The binder covers a run of β-strands, with their flanking loops and helices, on a toxin from the Terrabacteria group (the target may be one domain of the protein). This surface mixes small and hydrophobic residues with several acidic side chains, and the 94-residue minibinder meets it mainly through helices 1 and 4.

Target sequence: MEIFGSARKHGIADLDIAHAVDHAMAAGEQDDGKVVYLGPDRAGNMLEVVSVLRDDGTEIVIHAMWMRRIYETYLPDKGDTDG

Starting binder: SLPLILNLLKKIIRISKNIGATKAASIAEEIHDFVKNNGETMDPLEFQRLANEGIDKLEKEVDKLGEFNRSFLKVLLRALRIDIRVYVEARLAQ

In silico complex, binder last:
Amino acid sequence: MEIFGSARKHGIADLDIAHAVDHAMAAGEQDDGKVVYLGPDRAGNMLEVVSVLRDDGTEIVIHAMWMRRIYETYLPDKGDTDG
Amino acid sequence: SLPLILNLLKKIIRISKNIGATKAASIAEEIHDFVKNNGETMDPLEFQRLANEGIDKLEKEVDKLGEFNRSFLKVLLRALRIDIRVYVEARLAQ
């Protein structure tokens, strides 16, 4: 996983970006081959992390920030255990 | 290449586990083990057929997910089918 300078604009540390991707609680497709991960940083703060998924499976993280409220509906509910 | 295929499968397994899609994760693990054990030794066309059958089974479980997580996993499944096809074509070309 490579992290571009644009992903650091909002002051999220590289280790927190990696933590959020590795522990993502939801992930979805954005337009143009981009994917978004919704996951916690090392302190438990929810992040949204956008990467470009290349055809060879490599990822380039291009954006990371505290998760915006619009993404809350995609997180699992408390006590939800579906498969 | 096989390393790329196995890496995509590991990503699918990890995300499926994280989002609570236990059946999808289990099927992805079966495909991973199948590819690891047979990818170099099995007839390339038979390998492709059986791998795609596993992916079809996995996709049926992915289709049960909410649209957000489903869209992500479908991107990975498409990449996986392409990588398998490319690998098989390379083996057939000798």
């Amino acid at each position: 996983m490579e992290i571009f300078g644009s992903a650091r604009k909002h002051g999220i540390a590289d280790l927190d970006i990696a933590h959020a991707v590795d522990h993502a609680m939801a992930a979805g497709e954005q337009d143009d081959g981009k994917v978004v991960y919704l996951g916690p940083d090392r302190a438990g703060n929810m992040l949204e992390v956008v990467s470009v998924l290349r055809d060879d499976g490599t990822e380039i993280v291009i954006h990371a920030m505290w998760m915006r409220r619009i993404y809350e509906t995609y997180l699992p509910d408390k006590g939800d255990t579906d498969g | 290449s096989l390393p790329l295929i196995l890496n995509l499968l590991k990503k699918i397994i990890r995300i499926s586990k994280n989002i609570g899609a236990t059946k999808a994760a289990s099927i992805a693990e079966e495909i991973h083990d199948f590819v690891k054990n047979n990818g170099e030794t099995m007839d390339p066309l038979e390998f492709q057929r059986l791998a795609n059958e596993g992916i079809d089974k996995l996709e049926k479980e992915v289709d049960k997910l909410g649209e957000f997580n489903r869209s992500f996993l479908k991107v990975l499944l498409r990449a996986l089918r392409i990588d398998i096809r490319v690998y098989v074509e390379a083996r057939l070309a000798q």

All structures and effects on binding described here are computed, and none has been measured. Each design is compared with the baseline, the best binder up to that point, which at first is the starting sequence.

## Design 1: Thr22Asp

Thr22Asp leaves predicted affinity about where it was. The binder's Thr22, in helix 2, rests against the target's last residue, Gly83, and hydrogen-bonds to its backbone, whereas aspartate only grazes it. Chain ends are often mobile, so this contact may be worth little. The baseline keeps threonine.

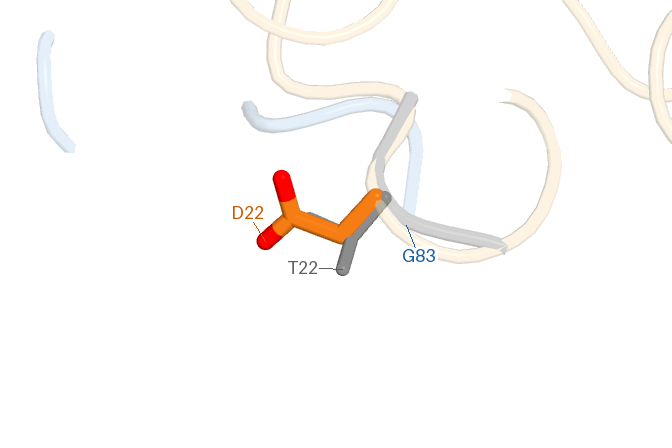
Thr22Asp beside target Gly83, with the old side chain in gray, the new one in orange and the target in blue. Dashes in these pictures mark polar contacts in a single prediction; the description keeps to bonds found in a majority of the models.

## Design 2: Phe72His

Phe72His gives a much poorer predicted binder. In the baseline, Phe72 extends from helix 4 over the target's strand residues Ala27, Gly28, Val35 and Tyr37. With histidine, the binder cannot be placed reliably. One possibility is that a polar ring is costly to bury against this largely nonpolar patch.

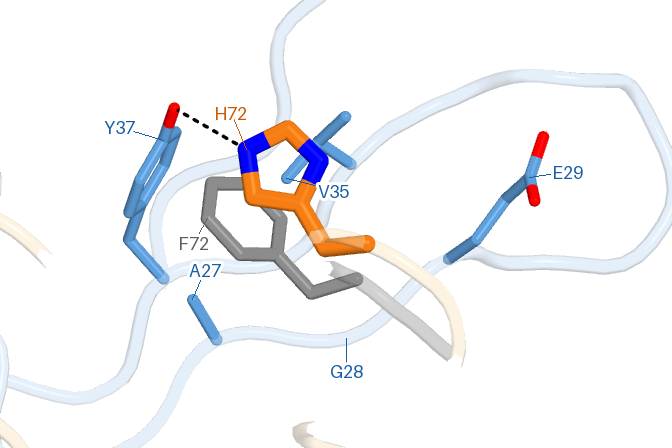
Phe72His with target Ala27, Gly28, Glu29, Val35 and Tyr37.

## Design 3: Gly39Ala

With Gly39Ala, predicted affinity falls sharply. Gly39, in binder helix 2, has no consistent contact with the target, and the variant has no dependable bound model, so contacts do not explain the loss. Glycine may permit a backbone shape or tight internal packing that the fold needs.

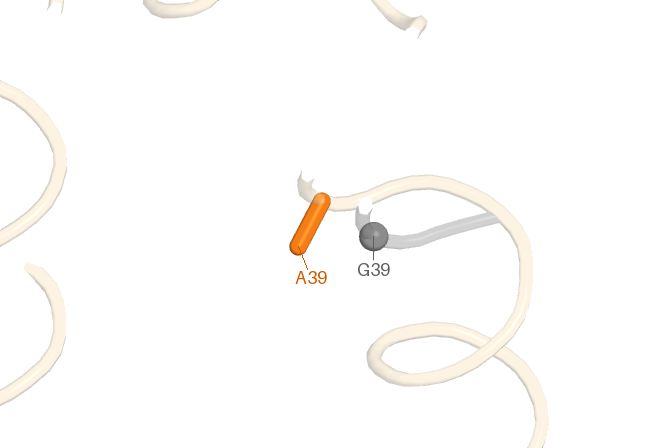
Gly39Ala, with no target residue near enough to be drawn.

## Design 4: Phe68Val

The Phe68Val design is expected to be a far weaker binder. Phe68, on binder helix 4, sits in a pocket formed by the target's strand residues Ala26, Ala27, Gly28, Val36 and Leu38 and its helical Tyr71 and Tyr74. The valine variant finds no convincing position on the target. Its short, branched side chain probably leaves much of the pocket empty.

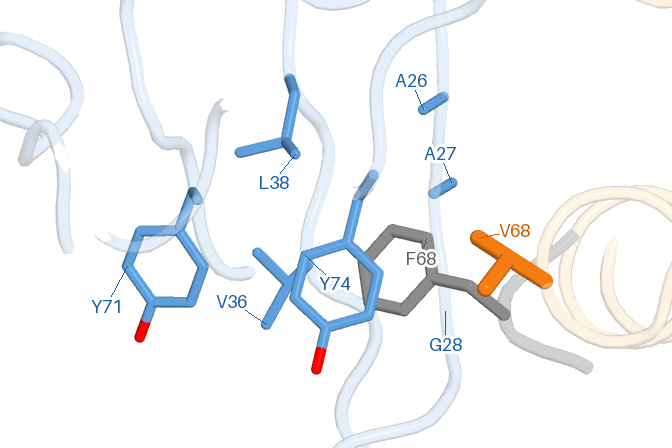
Phe68Val among target Ala26, Ala27, Gly28, Val36, Leu38, Tyr71 and Tyr74.

## Design 5: Phe68Tyr

Predicted affinity falls with Phe68Tyr, though less steeply than with valine. Tyrosine preserves the ring that occupies the pocket but adds a hydroxyl, which needs both room and a hydrogen-bond partner. The pocket may offer neither, although the modelled complex is too uncertain to tell.

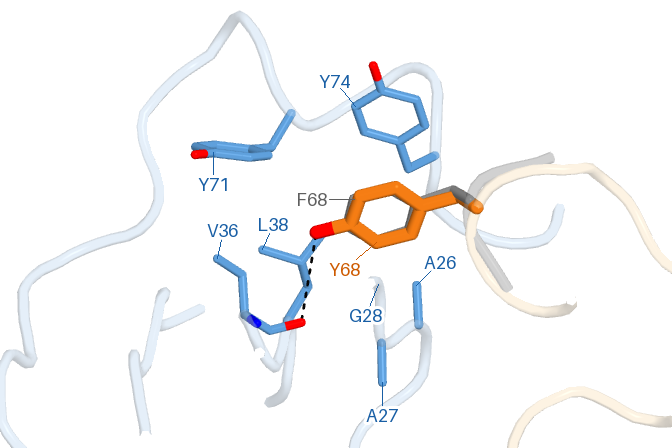
Phe68Tyr and nearby target residues, including Val36, Leu38, Tyr71 and Tyr74.

## Design 6: Ala21Leu+Phe72Pro

Ala21Leu+Phe72Pro is a much poorer predicted binder. The binder's Ala21 lies in a loop without lasting target contacts, while its Phe72 lies on the target's strands, and no trustworthy complex emerges once both are replaced. Proline lacks a backbone amide hydrogen and could distort helix 4, but the effects of the two replacements cannot be separated.

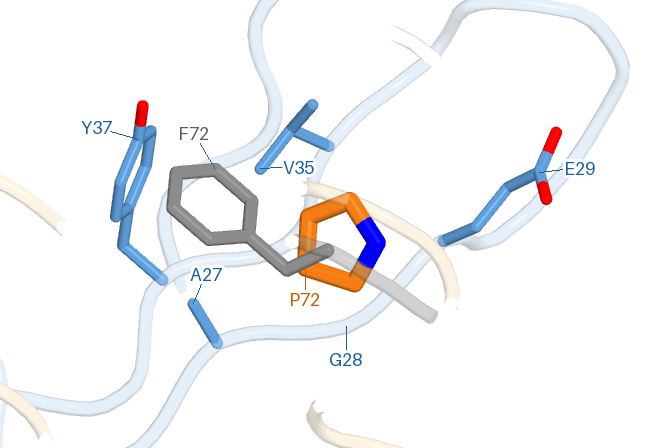
Phe72Pro with target Ala27, Gly28, Glu29, Val35 and Tyr37.

## Design 7: Phe68Met

Phe68Met brings a large fall in predicted affinity. The ring's contacts with target Val36, Leu38 and the rest of the pocket give way to an ill-defined binding mode. Methionine is hydrophobic but flexible and not flat, which suggests that nonpolar bulk alone is insufficient here.

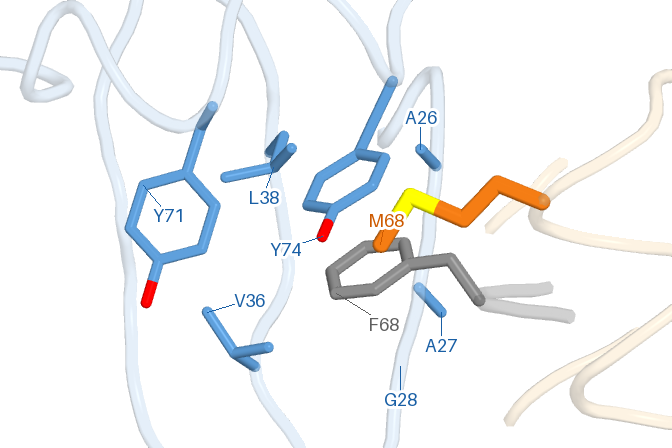
Phe68Met and surrounding target residues, including Gly28, Val36, Leu38 and Tyr74.

## Design 8: Phe68Trp

With Phe68Trp, the design is expected to be a much weaker binder. Phenylalanine fits between the target's strands and its Tyr71 and Tyr74, whereas the tryptophan variant has no reliable placement. The double ring is plausibly too large for that space.

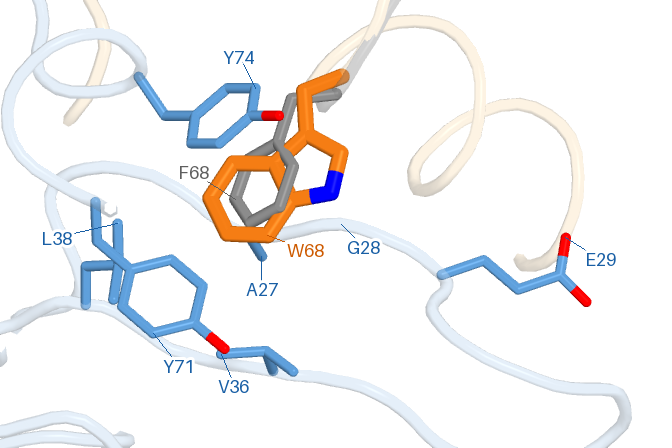
Phe68Trp with target Ala27, Gly28, Glu29, Val36, Leu38, Tyr71 and Tyr74.

## Design 9: Ile82Ser+Asp83Ala

Ile82Ser+Asp83Ala is a far better predicted binder. Both positions are in helix 4, where Ile82 has no regular target partner and Asp83 only brushes the target's Asp55. Neither new residue makes a steady contact. Elsewhere, the binder's Ile15 trades target Tyr37 for Ala24 and Ala27.

Removing a negative charge near the target's Asp55 and Asp56 may relieve repulsion, and alanine also suits a helix. Neither replacement is tested alone, however, so the credit belongs to the pair. Both enter the baseline.

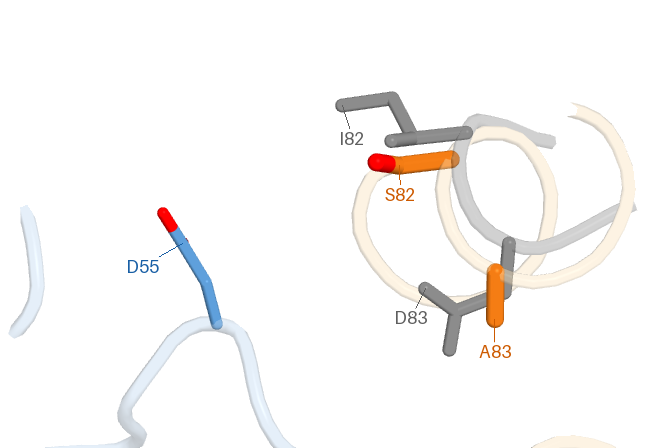
Ile82Ser+Asp83Ala beside target Asp55.

## Design 10: Arg14Thr

Arg14Thr lowers predicted affinity. Arg14, on binder helix 1, lies against the target's Asp22, which threonine scarcely reaches. A long, positive side chain probably suits this acidic neighbour better. A new hydrogen bond from binder Lys11 to target Tyr37 does not make up the difference.

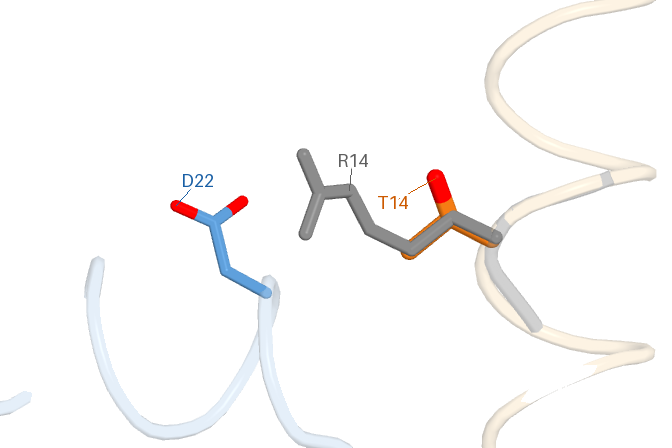
Arg14Thr next to target Asp22.

## Design 11: Ile19Leu+Thr22Asn

The pair Ile19Leu+Thr22Asn makes a poorer predicted binder. Ile19, in helix 1, only skims target Met25, Ala26 and Asp82, while leucine settles against Ala26. Binder position 22 has no stable contact before or after. The binder's Lys11 gains a hydrogen bond to target Tyr37, but its Ile15 loses target Ala24. Helix 1 may be seated less well overall, though neither replacement can be singled out.

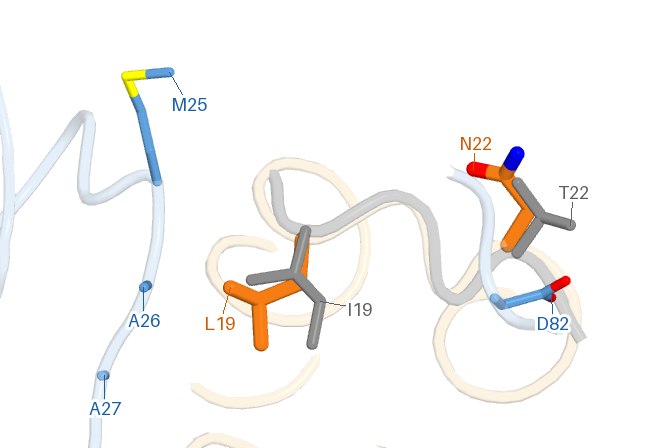
Ile19Leu+Thr22Asn with target Met25, Ala26, Ala27 and Asp82.

## Design 12: Leu4Ile

Predicted affinity rises with Leu4Ile. Either side chain at this helix 1 position touches the target's Asp56, and the differences appear elsewhere. Binder Leu8 now meets target Gly57, binder Lys11 hydrogen-bonds to that glycine's backbone, and binder Leu76 reaches target Leu53. Moving the side chain's branch point may let both helices sit more snugly. Ile4 is carried forward.

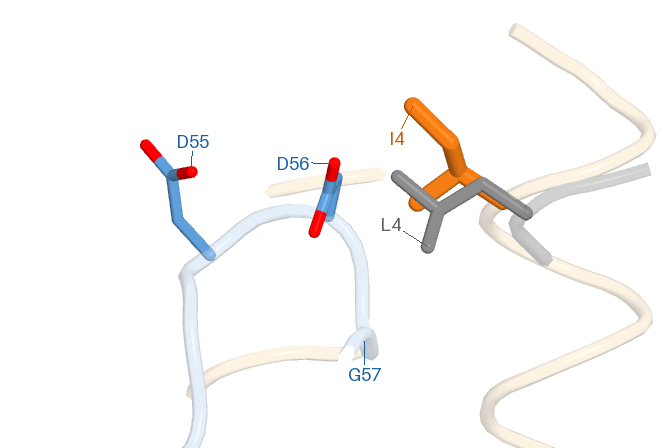
Leu4Ile beside target Asp55, Asp56 and Gly57.

## Design 13: Phe72Gly

The Phe72Gly design is expected to be a stronger binder. The ring's packing against target Ala27, Gly28, Val35 and Tyr37 is gone, and glycine makes only faint contact with the strands. The binder shifts, so that its Ile4 gains target Gly57 and Thr58 and its Arg14 meets target His23. In exchange, binder Ile15 leaves target Ala27, and binder Lys11 and Asn18 lose their hydrogen bonds to the backbones of target Gly57 and Asp22, respectively.

Removing the side chain may allow a better overall seating, which histidine's bulky ring would not, although histidine was tried on an earlier baseline. Gly72 joins the baseline.

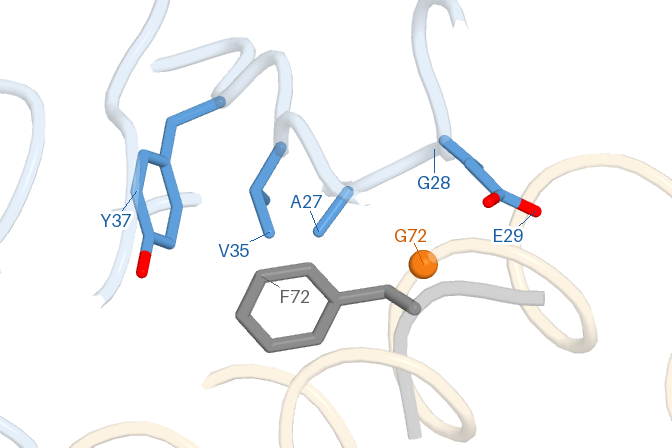
Phe72Gly with target Ala27, Gly28, Glu29, Val35 and Tyr37.

## Design 14: Phe68Leu

Predicted affinity falls a long way with Phe68Leu. Leucine still touches the target's Gly28 and Tyr74 but loses Ala26, Ala27, Val36, Leu38 and Tyr71. Binder Val75 also loses target Gly33, while binder Arg14 picks up target Asp22. Leucine appears unable to fill the pocket as the flat phenyl ring does.

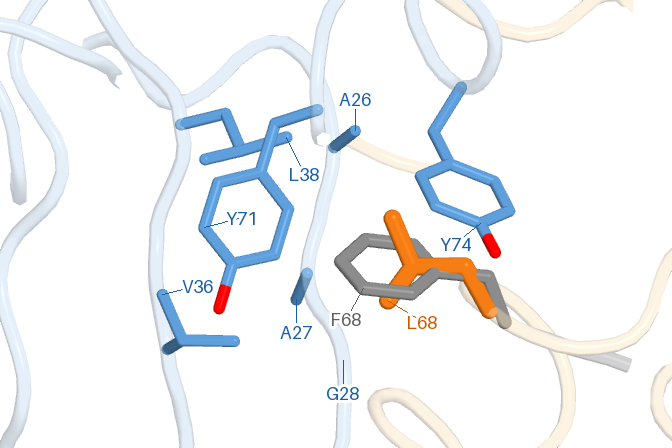
Phe68Leu among target Ala26, Ala27, Gly28, Val36, Leu38, Tyr71 and Tyr74.

## Design 15: Ile4Tyr

Ile4Tyr yields a poorer predicted binder. Isoleucine lies along the target's Asp56, Gly57 and Thr58, and tyrosine retains only Thr58. Binder Ser82 gains packing against target Asp55 without offsetting the loss. A compact, branched side chain seems to follow this turn better than a long aromatic one.

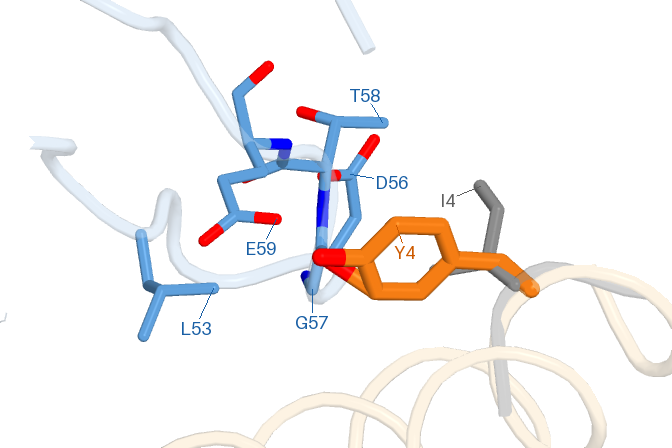
Ile4Tyr with target Leu53, Asp56, Gly57, Thr58 and Glu59.

## Design 16: Ser82Thr

With Ser82Thr, the design is expected to be a weaker binder. In the current baseline, Ser82 hydrogen-bonds to the backbone of target Asp55, whereas threonine simply rests against that residue. The binder's Ala83 loses both its backbone hydrogen bond with target Asp55 and its contact with Asp56, and binder Leu76 loses target Tyr37. The extra methyl group may push helix 4 away from the loop.

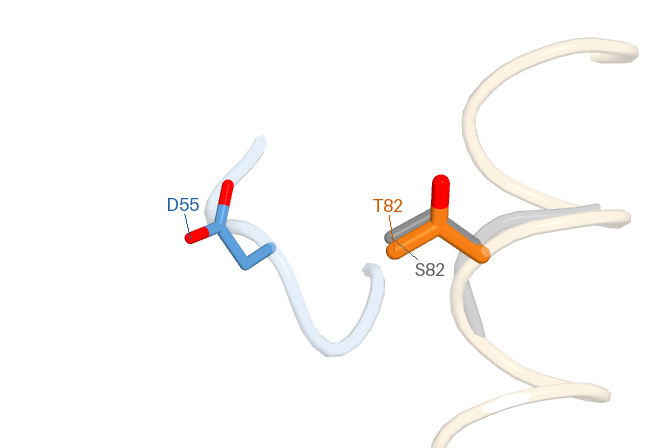
Ser82Thr beside target Asp55.

## The best design and what the target favors

The best of the series is design 13, which carries Leu4Ile+Phe72Gly+Ile82Ser+Asp83Ala. It is a far better predicted binder than the start, and its interface is modelled with confidence.

Final sequence: SLPIILNLLKKIIRISKNIGATKAASIAEEIHDFVKNNGETMDPLEFQRLANEGIDKLEKEVDKLGEFNRSGLKVLLRALRSAIRVYVEARLAQ

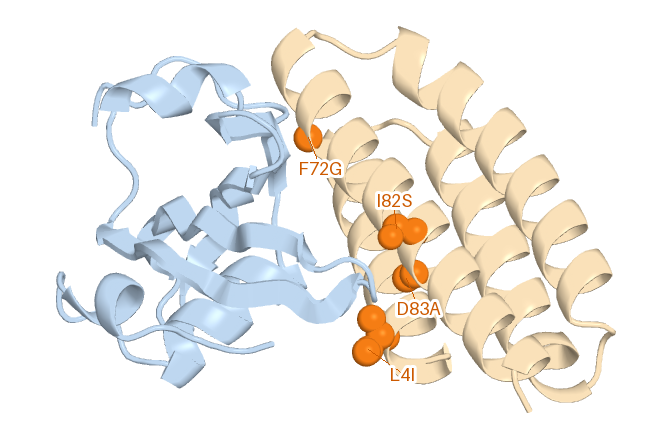
The whole final complex, with the target in pale blue, the binder in pale orange and side chains that differ from the start as orange spheres.

Above all, the predictions favor phenylalanine at binder position 68, in the pocket lined by target Val36, Leu38, Tyr71 and Tyr74. Further along helix 4, they prefer glycine to phenylalanine at 72, with nonpolar Val75, Leu76 and Ala79 covering the strands around target Val35, Tyr37 and Leu53. Polar contacts border this patch: binder Asn69 and Ser71 hydrogen-bond to the backbones of target Ala27 and Glu29, and binder Arg78 forms a salt bridge with Glu29. Facing the target's acidic Asp55 and Asp56, the favored pair is the small, uncharged Ser82 and Ala83.

On helix 1, the predictions favor isoleucine at 4 and arginine over threonine at 14. In the final model, the binder's Lys11 pairs with target Glu59, its Ile15 supplies nonpolar packing, and its Asn18 hydrogen-bonds to the backbone of target Ala24.

The predictions argue against smaller, larger, more flexible or more polar substitutes for the binder's Phe68, and against histidine at 72, tyrosine at 4 and threonine at 82. Proline in helix 4 and a negative charge at 83 are probably also best avoided, though that evidence comes from paired replacements. Away from the interface, they favor keeping the binder's Gly39.